An arginine on an exposed β-strand was the most distinctive residue of this site, offering a binder its backbone, a long aliphatic stem and a positive charge. Beside the strand lay a helix bearing leucines among charged residues. The target was a PB1 domain-containing protein from Rotaria, possibly just one domain of it, and the binder was a 67-residue miniprotein. All structures and binding outcomes here came from prediction, and none was measured.

Target sequence: MVLFDLMMLSLLEVKSKFGAEFRRFELDRKNPIKFDDFHKLIEDLHGLQNIAFHITYLDKDGELLSINNDTIIEHMLRVYSGLLRIFVQRKGKEIVCQLDRETD

Starting binder: MLVLKRIELLMARKIEDDDDDGGRSSYEVALRLTFVSGFTVILYFQVTAKSEREAIRIAFRRARRIQ

Modelled complex:
Amino acid sequence: MVLFDLMMLSLLEVKSKFGAEFRRFELDRKNPIKFDDFHKLIEDLHGLQNIAFHITYLDKDGELLSINNDTIIEHMLRVYSGLLRIFVQRKGKEIVCQLDRETD
Amino acid sequence: MLVLKRIELLMARKIEDDDDDGGRSSYEVALRLTFVSGFTVILYFQVTAKSEREAIRIAFRRARRIQ
Repeated sequence: MVLFDLMMLSLLEVKSKFGAEFRRFELDRKNPIKFDDFHKLIEDLHGLQNIAFHITYLDKDGELLSINNDTIIEHMLRVYSGLLRIFVQRKGKEIVCQLDRETD
Repeated sequence: MLVLKRIELLMARKIEDDDDDGGRSSYEVALRLTFVSGFTVILYFQVTAKSEREAIRIAFRRARRIQ
């Protein structure tokens, strides 16, 4: 179906994770969102008003790279097809850890 | 700045894998949000509700809070 194929080419599906919370959305490749608007969208989707956070995505080589400017957004919209996974983390919160040295 | 101009329903469907207890089921609702700047985004909501109509209402309410 030609119309469906054109829609798939123009859209990037994104799955955003904050802790145990997931949000799924699609972005238009042909009218790229600006970083400030993207940051606000993520803030609203995860309810992070007045909370400092940063956003990373999983690149083709398995590395987590920051999304912090328009150039990175344009790159990810141009290069990725299919599902892009992004991760949202409060600044200053450790992601590692576990740690249950005493509980085990 | 994200100023919301319009919300359009694209799809609503019952998710077959959920067990509906108390007459409530899980629904997936897709909405297209258009902003005054011309930017558009499609959001997917998973909503527990007693009916498709209720799930759609809940999704619209949640989407309006994006602005």

In the starting model, the binder's third strand paired with the target's strand, I42 bonding backbone to backbone with target E26, and Y44 with that arginine, target R24. Binder E28 formed a salt bridge to R24. Binder F39, V41 and L43 covered target L27, I33, F25 and L45, while binder L2 and I66 lay against the target's helix. Each mutant was compared with the parent, the best design up to that point. Edits always refer to the binder.

The first mutant combined K14V with L43V, and computed binding went up. Binder L43 had packed against target F25 and L45, whereas the shorter valine only grazed them and R24. Position 14, on the first strand, made no lasting contact either way. Valine's preference for β-strands may have helped at either position, but the contacts did not explain the gain. Both edits were kept.

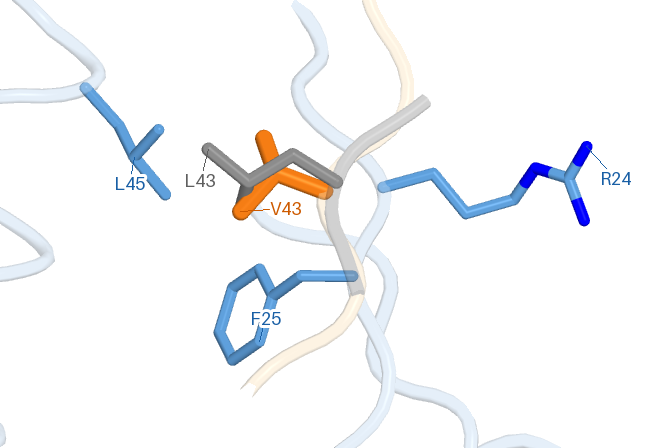
L43V beside target R24, F25 and L45, with the old side chain gray, the new one orange and target residues blue. Throughout, dashed lines are the polar contacts of just the one model drawn; the discussion ignores those that don't recur across predictions.

F39W with Q67Y was predicted to destabilize the complex. Binder F39 had rested on target L27 and I33, and the terminal Q67 had brushed target K40 and D44. The mutant could not be placed reliably on the target. Either bulkier ring might have been hard to accommodate, and the parent stayed.

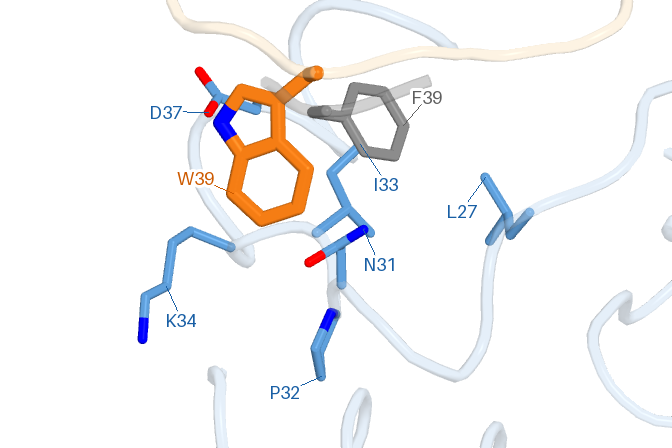
F39W among target L27, I33 and D37.

With S37Q and Y44H, the modelled interface improved. The histidine kept the tyrosine's backbone pairing and packing with target R24 and added a hydrogen bond to it, giving up the contacts with target E26. The loop glutamine just reached target D37. Binder V41 and V43 settled onto target L41 and L45, F39 shifted from target L27 toward D37, and M1 lost its backbone bond to D37. This reseating could have come from either edit, and both were carried forward.

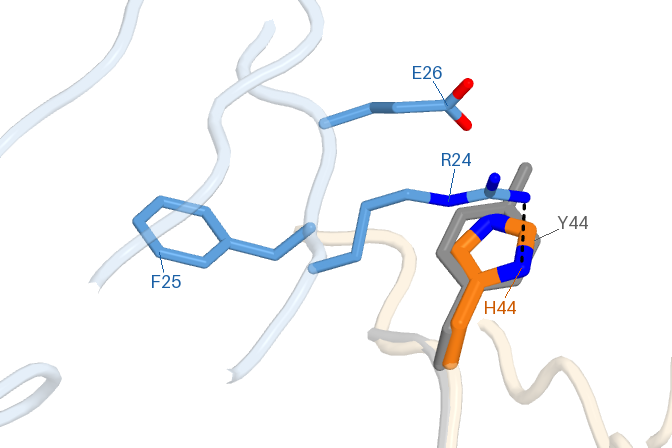
Y44H next to target R24, F25 and E26.

V43D together with H44E was expected to reduce affinity sharply. The valine's packing on target L45 and the histidine's hold on target R24 gave way to a model with no dependable binding position. An acid near arginine might look attractive, but aspartate would face a leucine, and glutamate would sit near acidic target E26. Both were discarded.

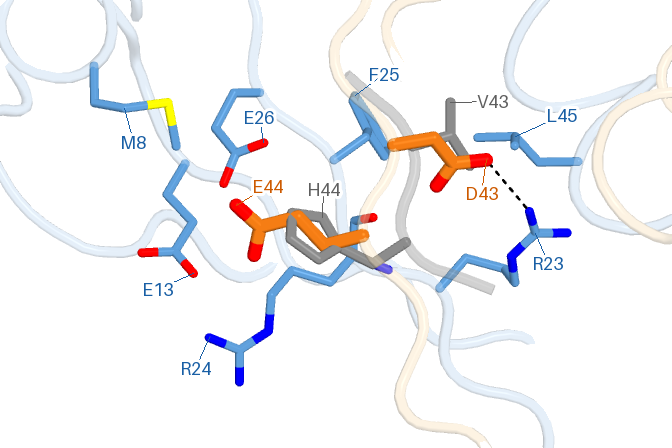
V43D and H44E near target R24, F25, E26 and L45.

E28D alone was predicted to stabilize the complex. Both acids reached from the binder's second strand to form a salt bridge with target R24. Aspartate is a methylene shorter and may have held the charge in place with less flexibility to lose, though the contact itself was unchanged. This mutant became the parent.

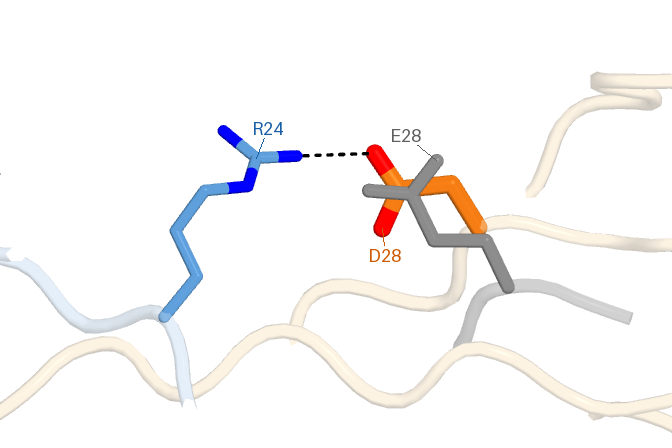
E28D beside target R24.

Next came M1N and R62E, and computed binding rose. The binder's first residue only skimmed target K40, whether methionine or asparagine, and position 62 in the binder's helix had no persistent target contact. With nothing in the contacts to account for the gain, both edits went forward.

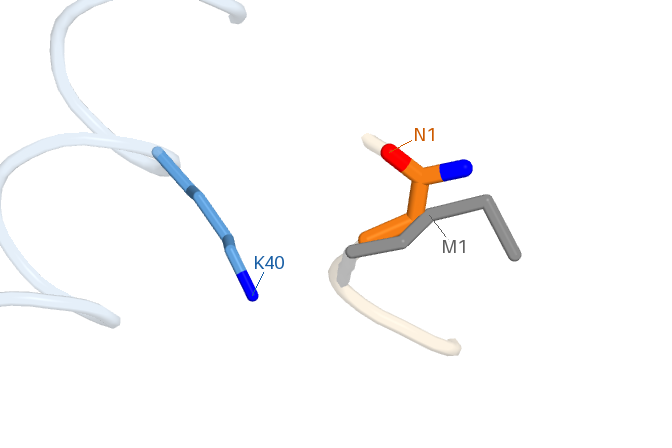
M1N near target K40.

When R53D was paired with Q67N, the modelled interface deteriorated. Binder Q67 by then made a backbone hydrogen bond to target D44, which asparagine preserved, and position 53 stayed clear of the target. Aspartate is a poor helix former and may have unsettled the binder's helix, but the contacts offered no explanation. Neither edit was kept.

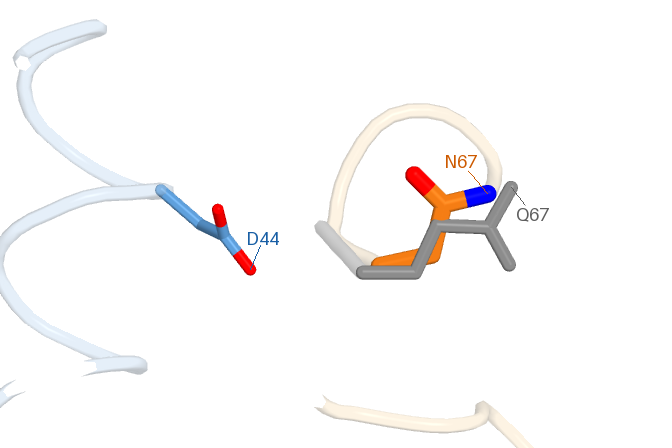
Q67N beside target D44.

D21H left computed binding essentially unchanged. Neither residue at this loop position engaged the target, although binder R13 now came close to the like charge of target R24. The parent was retained.

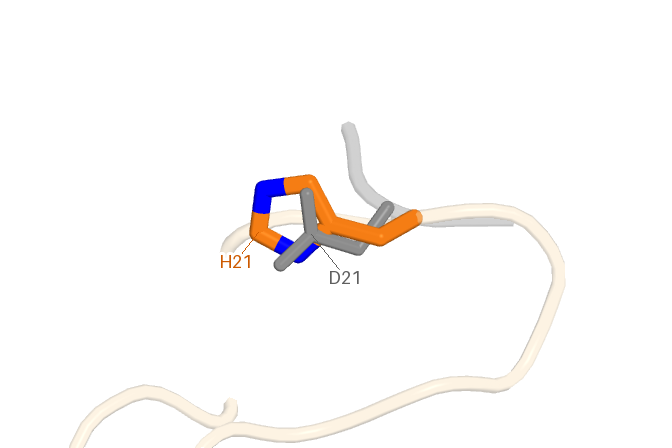
D21H, with no target residue close enough to draw.

The mutant carrying D28P and I66V was predicted to destabilize the complex severely. Proline removed the salt bridge to target R24 and, lacking an amide hydrogen, probably disturbed the binder's second strand. Valine still packed on target D44 but no longer reached L45, as isoleucine had. The pair was dropped.

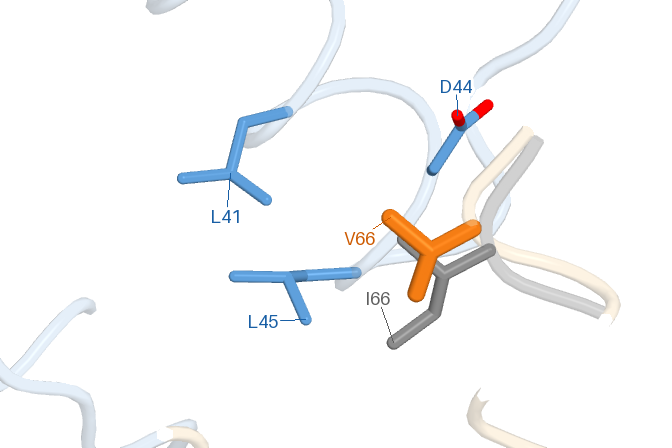
I66V against target L41, D44 and L45.

Q37R, also combined with I66V, was expected to reduce affinity. The arginine kept the glutamine's packing on target D37 and added a salt bridge, but brought its charge close to target K40. Valine again fell short of target L45, and the backbone bonds from binder G38 to target N31 and from binder Q67 to target D44 disappeared. The new ion pair apparently could not offset these costs, so the parent stood.

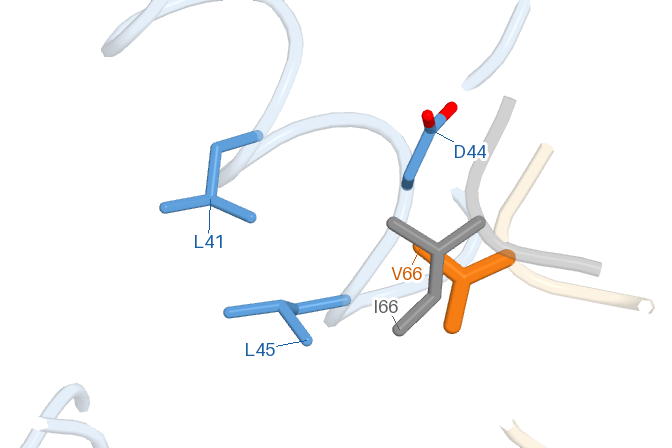
I66V with target L41, D44 and L45 alongside.

With L33I, computed binding fell steeply. Neither isomer at this second-strand position had steady contact with the target, so the interface did not explain the loss. Moving the branch closer to the backbone may have upset the binder's own packing. Leucine stayed.

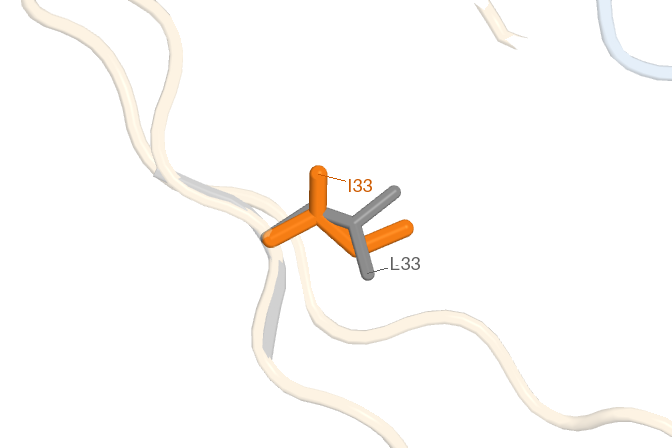
L33I, with no target residue within drawing range.

F39I was expected to reduce affinity greatly. Isoleucine still packed on target I33 and D37, and binder I42 gained packing on target E26. However, binder Q37 came off target D37, and the backbone bonds of binder G38 and Q67 were lost. Since this was a lone edit, it suggested that the flat ring seated the binder in a way a branched chain could not. Phenylalanine was retained.

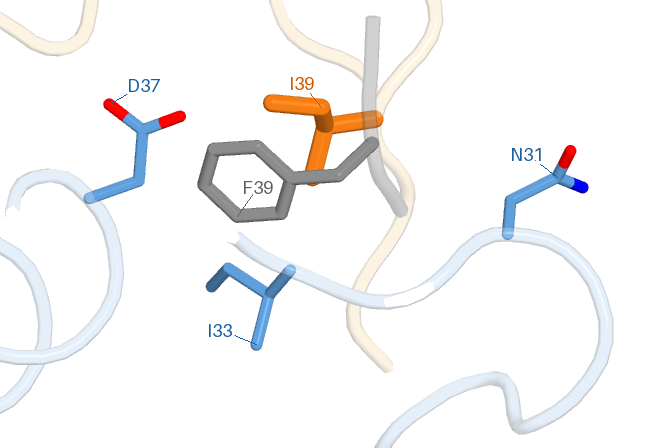
F39I beside target N31, I33 and D37.

The modelled interface deteriorated with G38Q. Glycine, at the start of the binder's third strand, had made a backbone hydrogen bond to target N31, which glutamine merely brushed. That bond may have required a backbone conformation that glycine adopts more easily, and the edit was set aside.

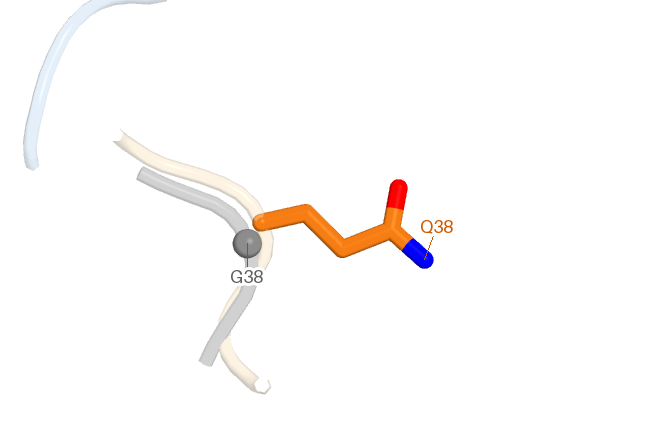
G38Q, shown without target residues because none lay close enough.

F39Y plus I66V made no appreciable difference to predicted affinity. Tyrosine kept the packing on target I33 and D37 and added hydrogen bonds to D37 and the backbone of target K34. Binder I42 picked up target E26, while valine lost target L45 and binder Q37 lost its packing on target D37. Gains and losses may have cancelled, or both edits may have been nearly neutral. The parent remained.

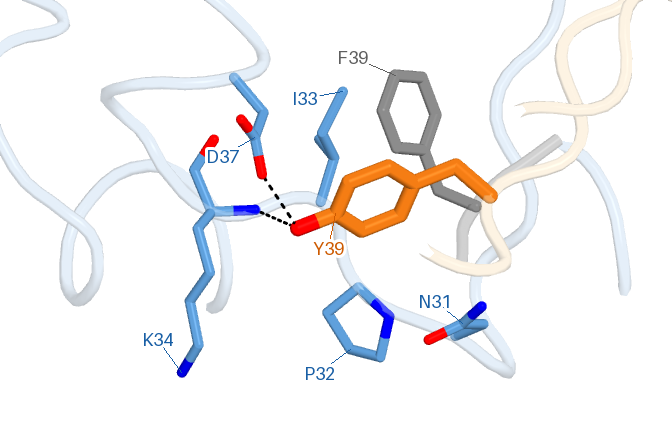
F39Y among target I33, K34 and D37.

Combining D28Q with Q67N sent computed binding far down. The neutral glutamine only grazed target R24 where aspartate had formed a salt bridge, and this time asparagine lost the backbone bond to target D44. As with proline, removing the acid at binder position 28 accompanied a large loss, although neither substitution was tested alone. Both edits were rejected.

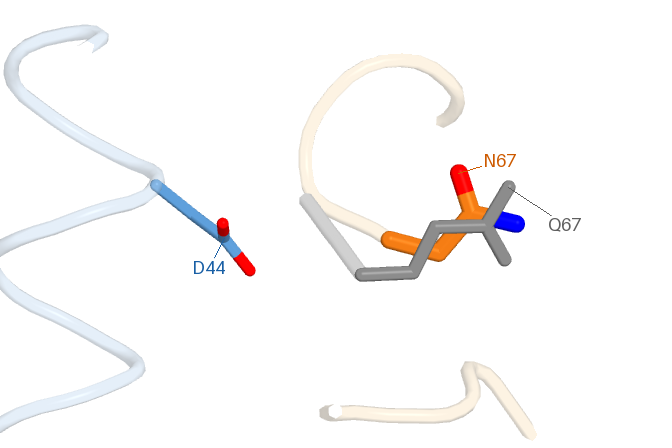
Q67N near target D44.

T34E and Q46E together were expected to enhance affinity. These positions, on the binder's second and third strands, had no sustained target contact before or after. The added negative charge might have complemented the binder's many arginines, but the contacts gave no reason for the gain. This mutant replaced the parent.

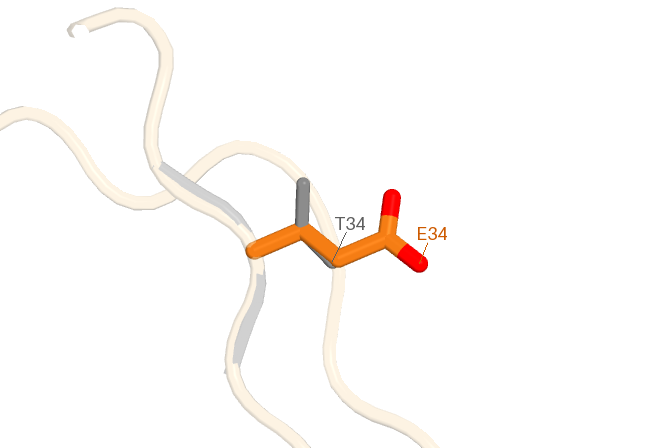
T34E, with no target residue near enough to show.

Q37P with F39L was predicted to destabilize the complex strongly. Proline abandoned target D37, and leucine held on to target I33 alone. Binder I42 traded packing on target L11 for E26, and binder Q67 lost its bond to target D44. The result fitted a preference for a ring at binder position 39, though proline could have shared the blame. Neither edit survived.

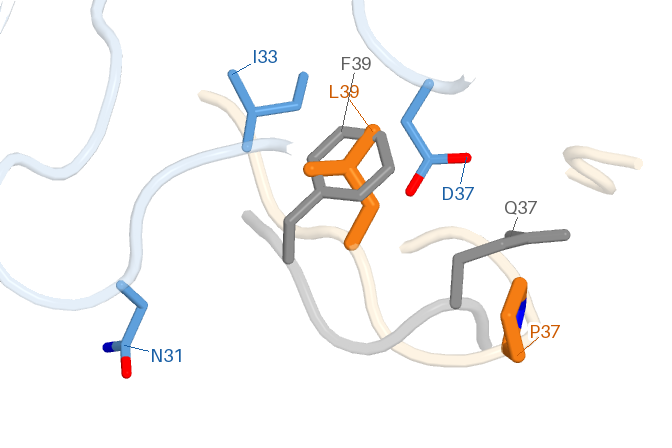
Q37P and F39L beside target N31, I33 and D37.

With G38V and H44Q, the modelled interface deteriorated drastically. Glycine had bonded to target N31, and histidine had paired with, packed against and hydrogen-bonded to target R24. With both ends of the pairing strand altered, no credible docked arrangement emerged, and the damage could not be assigned to either edit. The parent was kept.

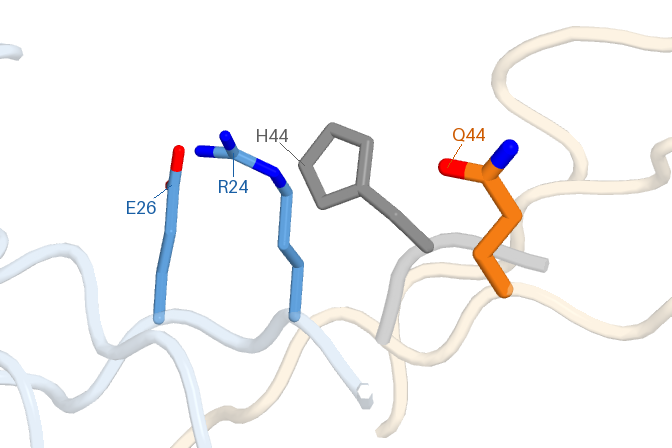
H44Q next to target R24 and E26.

The best design overall was therefore the mutant that introduced T34E and Q46E, which also carried M1N, K14V, E28D, S37Q, L43V, Y44H and R62E. Its interface was modelled with confidence, and its predicted binding was far better than that of the start.

Final binder: NLVLKRIELLMARVIEDDDDDGGRSSYDVALRLEFVQGFTVIVHFEVTAKSEREAIRIAFREARRIQ

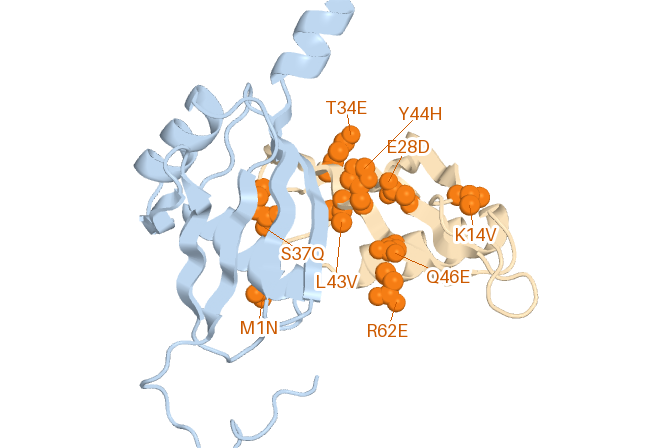
The final complex, with the target pale blue, the binder pale orange and side chains that differ from the start as orange spheres.

The predictions favored a binder strand pairing with target R24 and E26, with R24 held by histidine at binder position 44 and an acid, preferably aspartate, at 28. Along that strand they favored glycine at 38 for target N31, phenylalanine or perhaps tyrosine at 39 for target I33 and D37, and compact hydrophobic residues at 41 to 43 for target F25, L41, L11 and L45. Binder L2, Q37, I66 and Q67 completed the interface against the target's helix.

They disfavored isoleucine at binder position 39, glutamine at 38 and, even away from the interface, isoleucine at 33. Less certainly, because the edits came in pairs, they argued against losing the acid at 28, putting acids at 43 and 44, placing tryptophan or leucine at 39, and using proline or arginine at 37.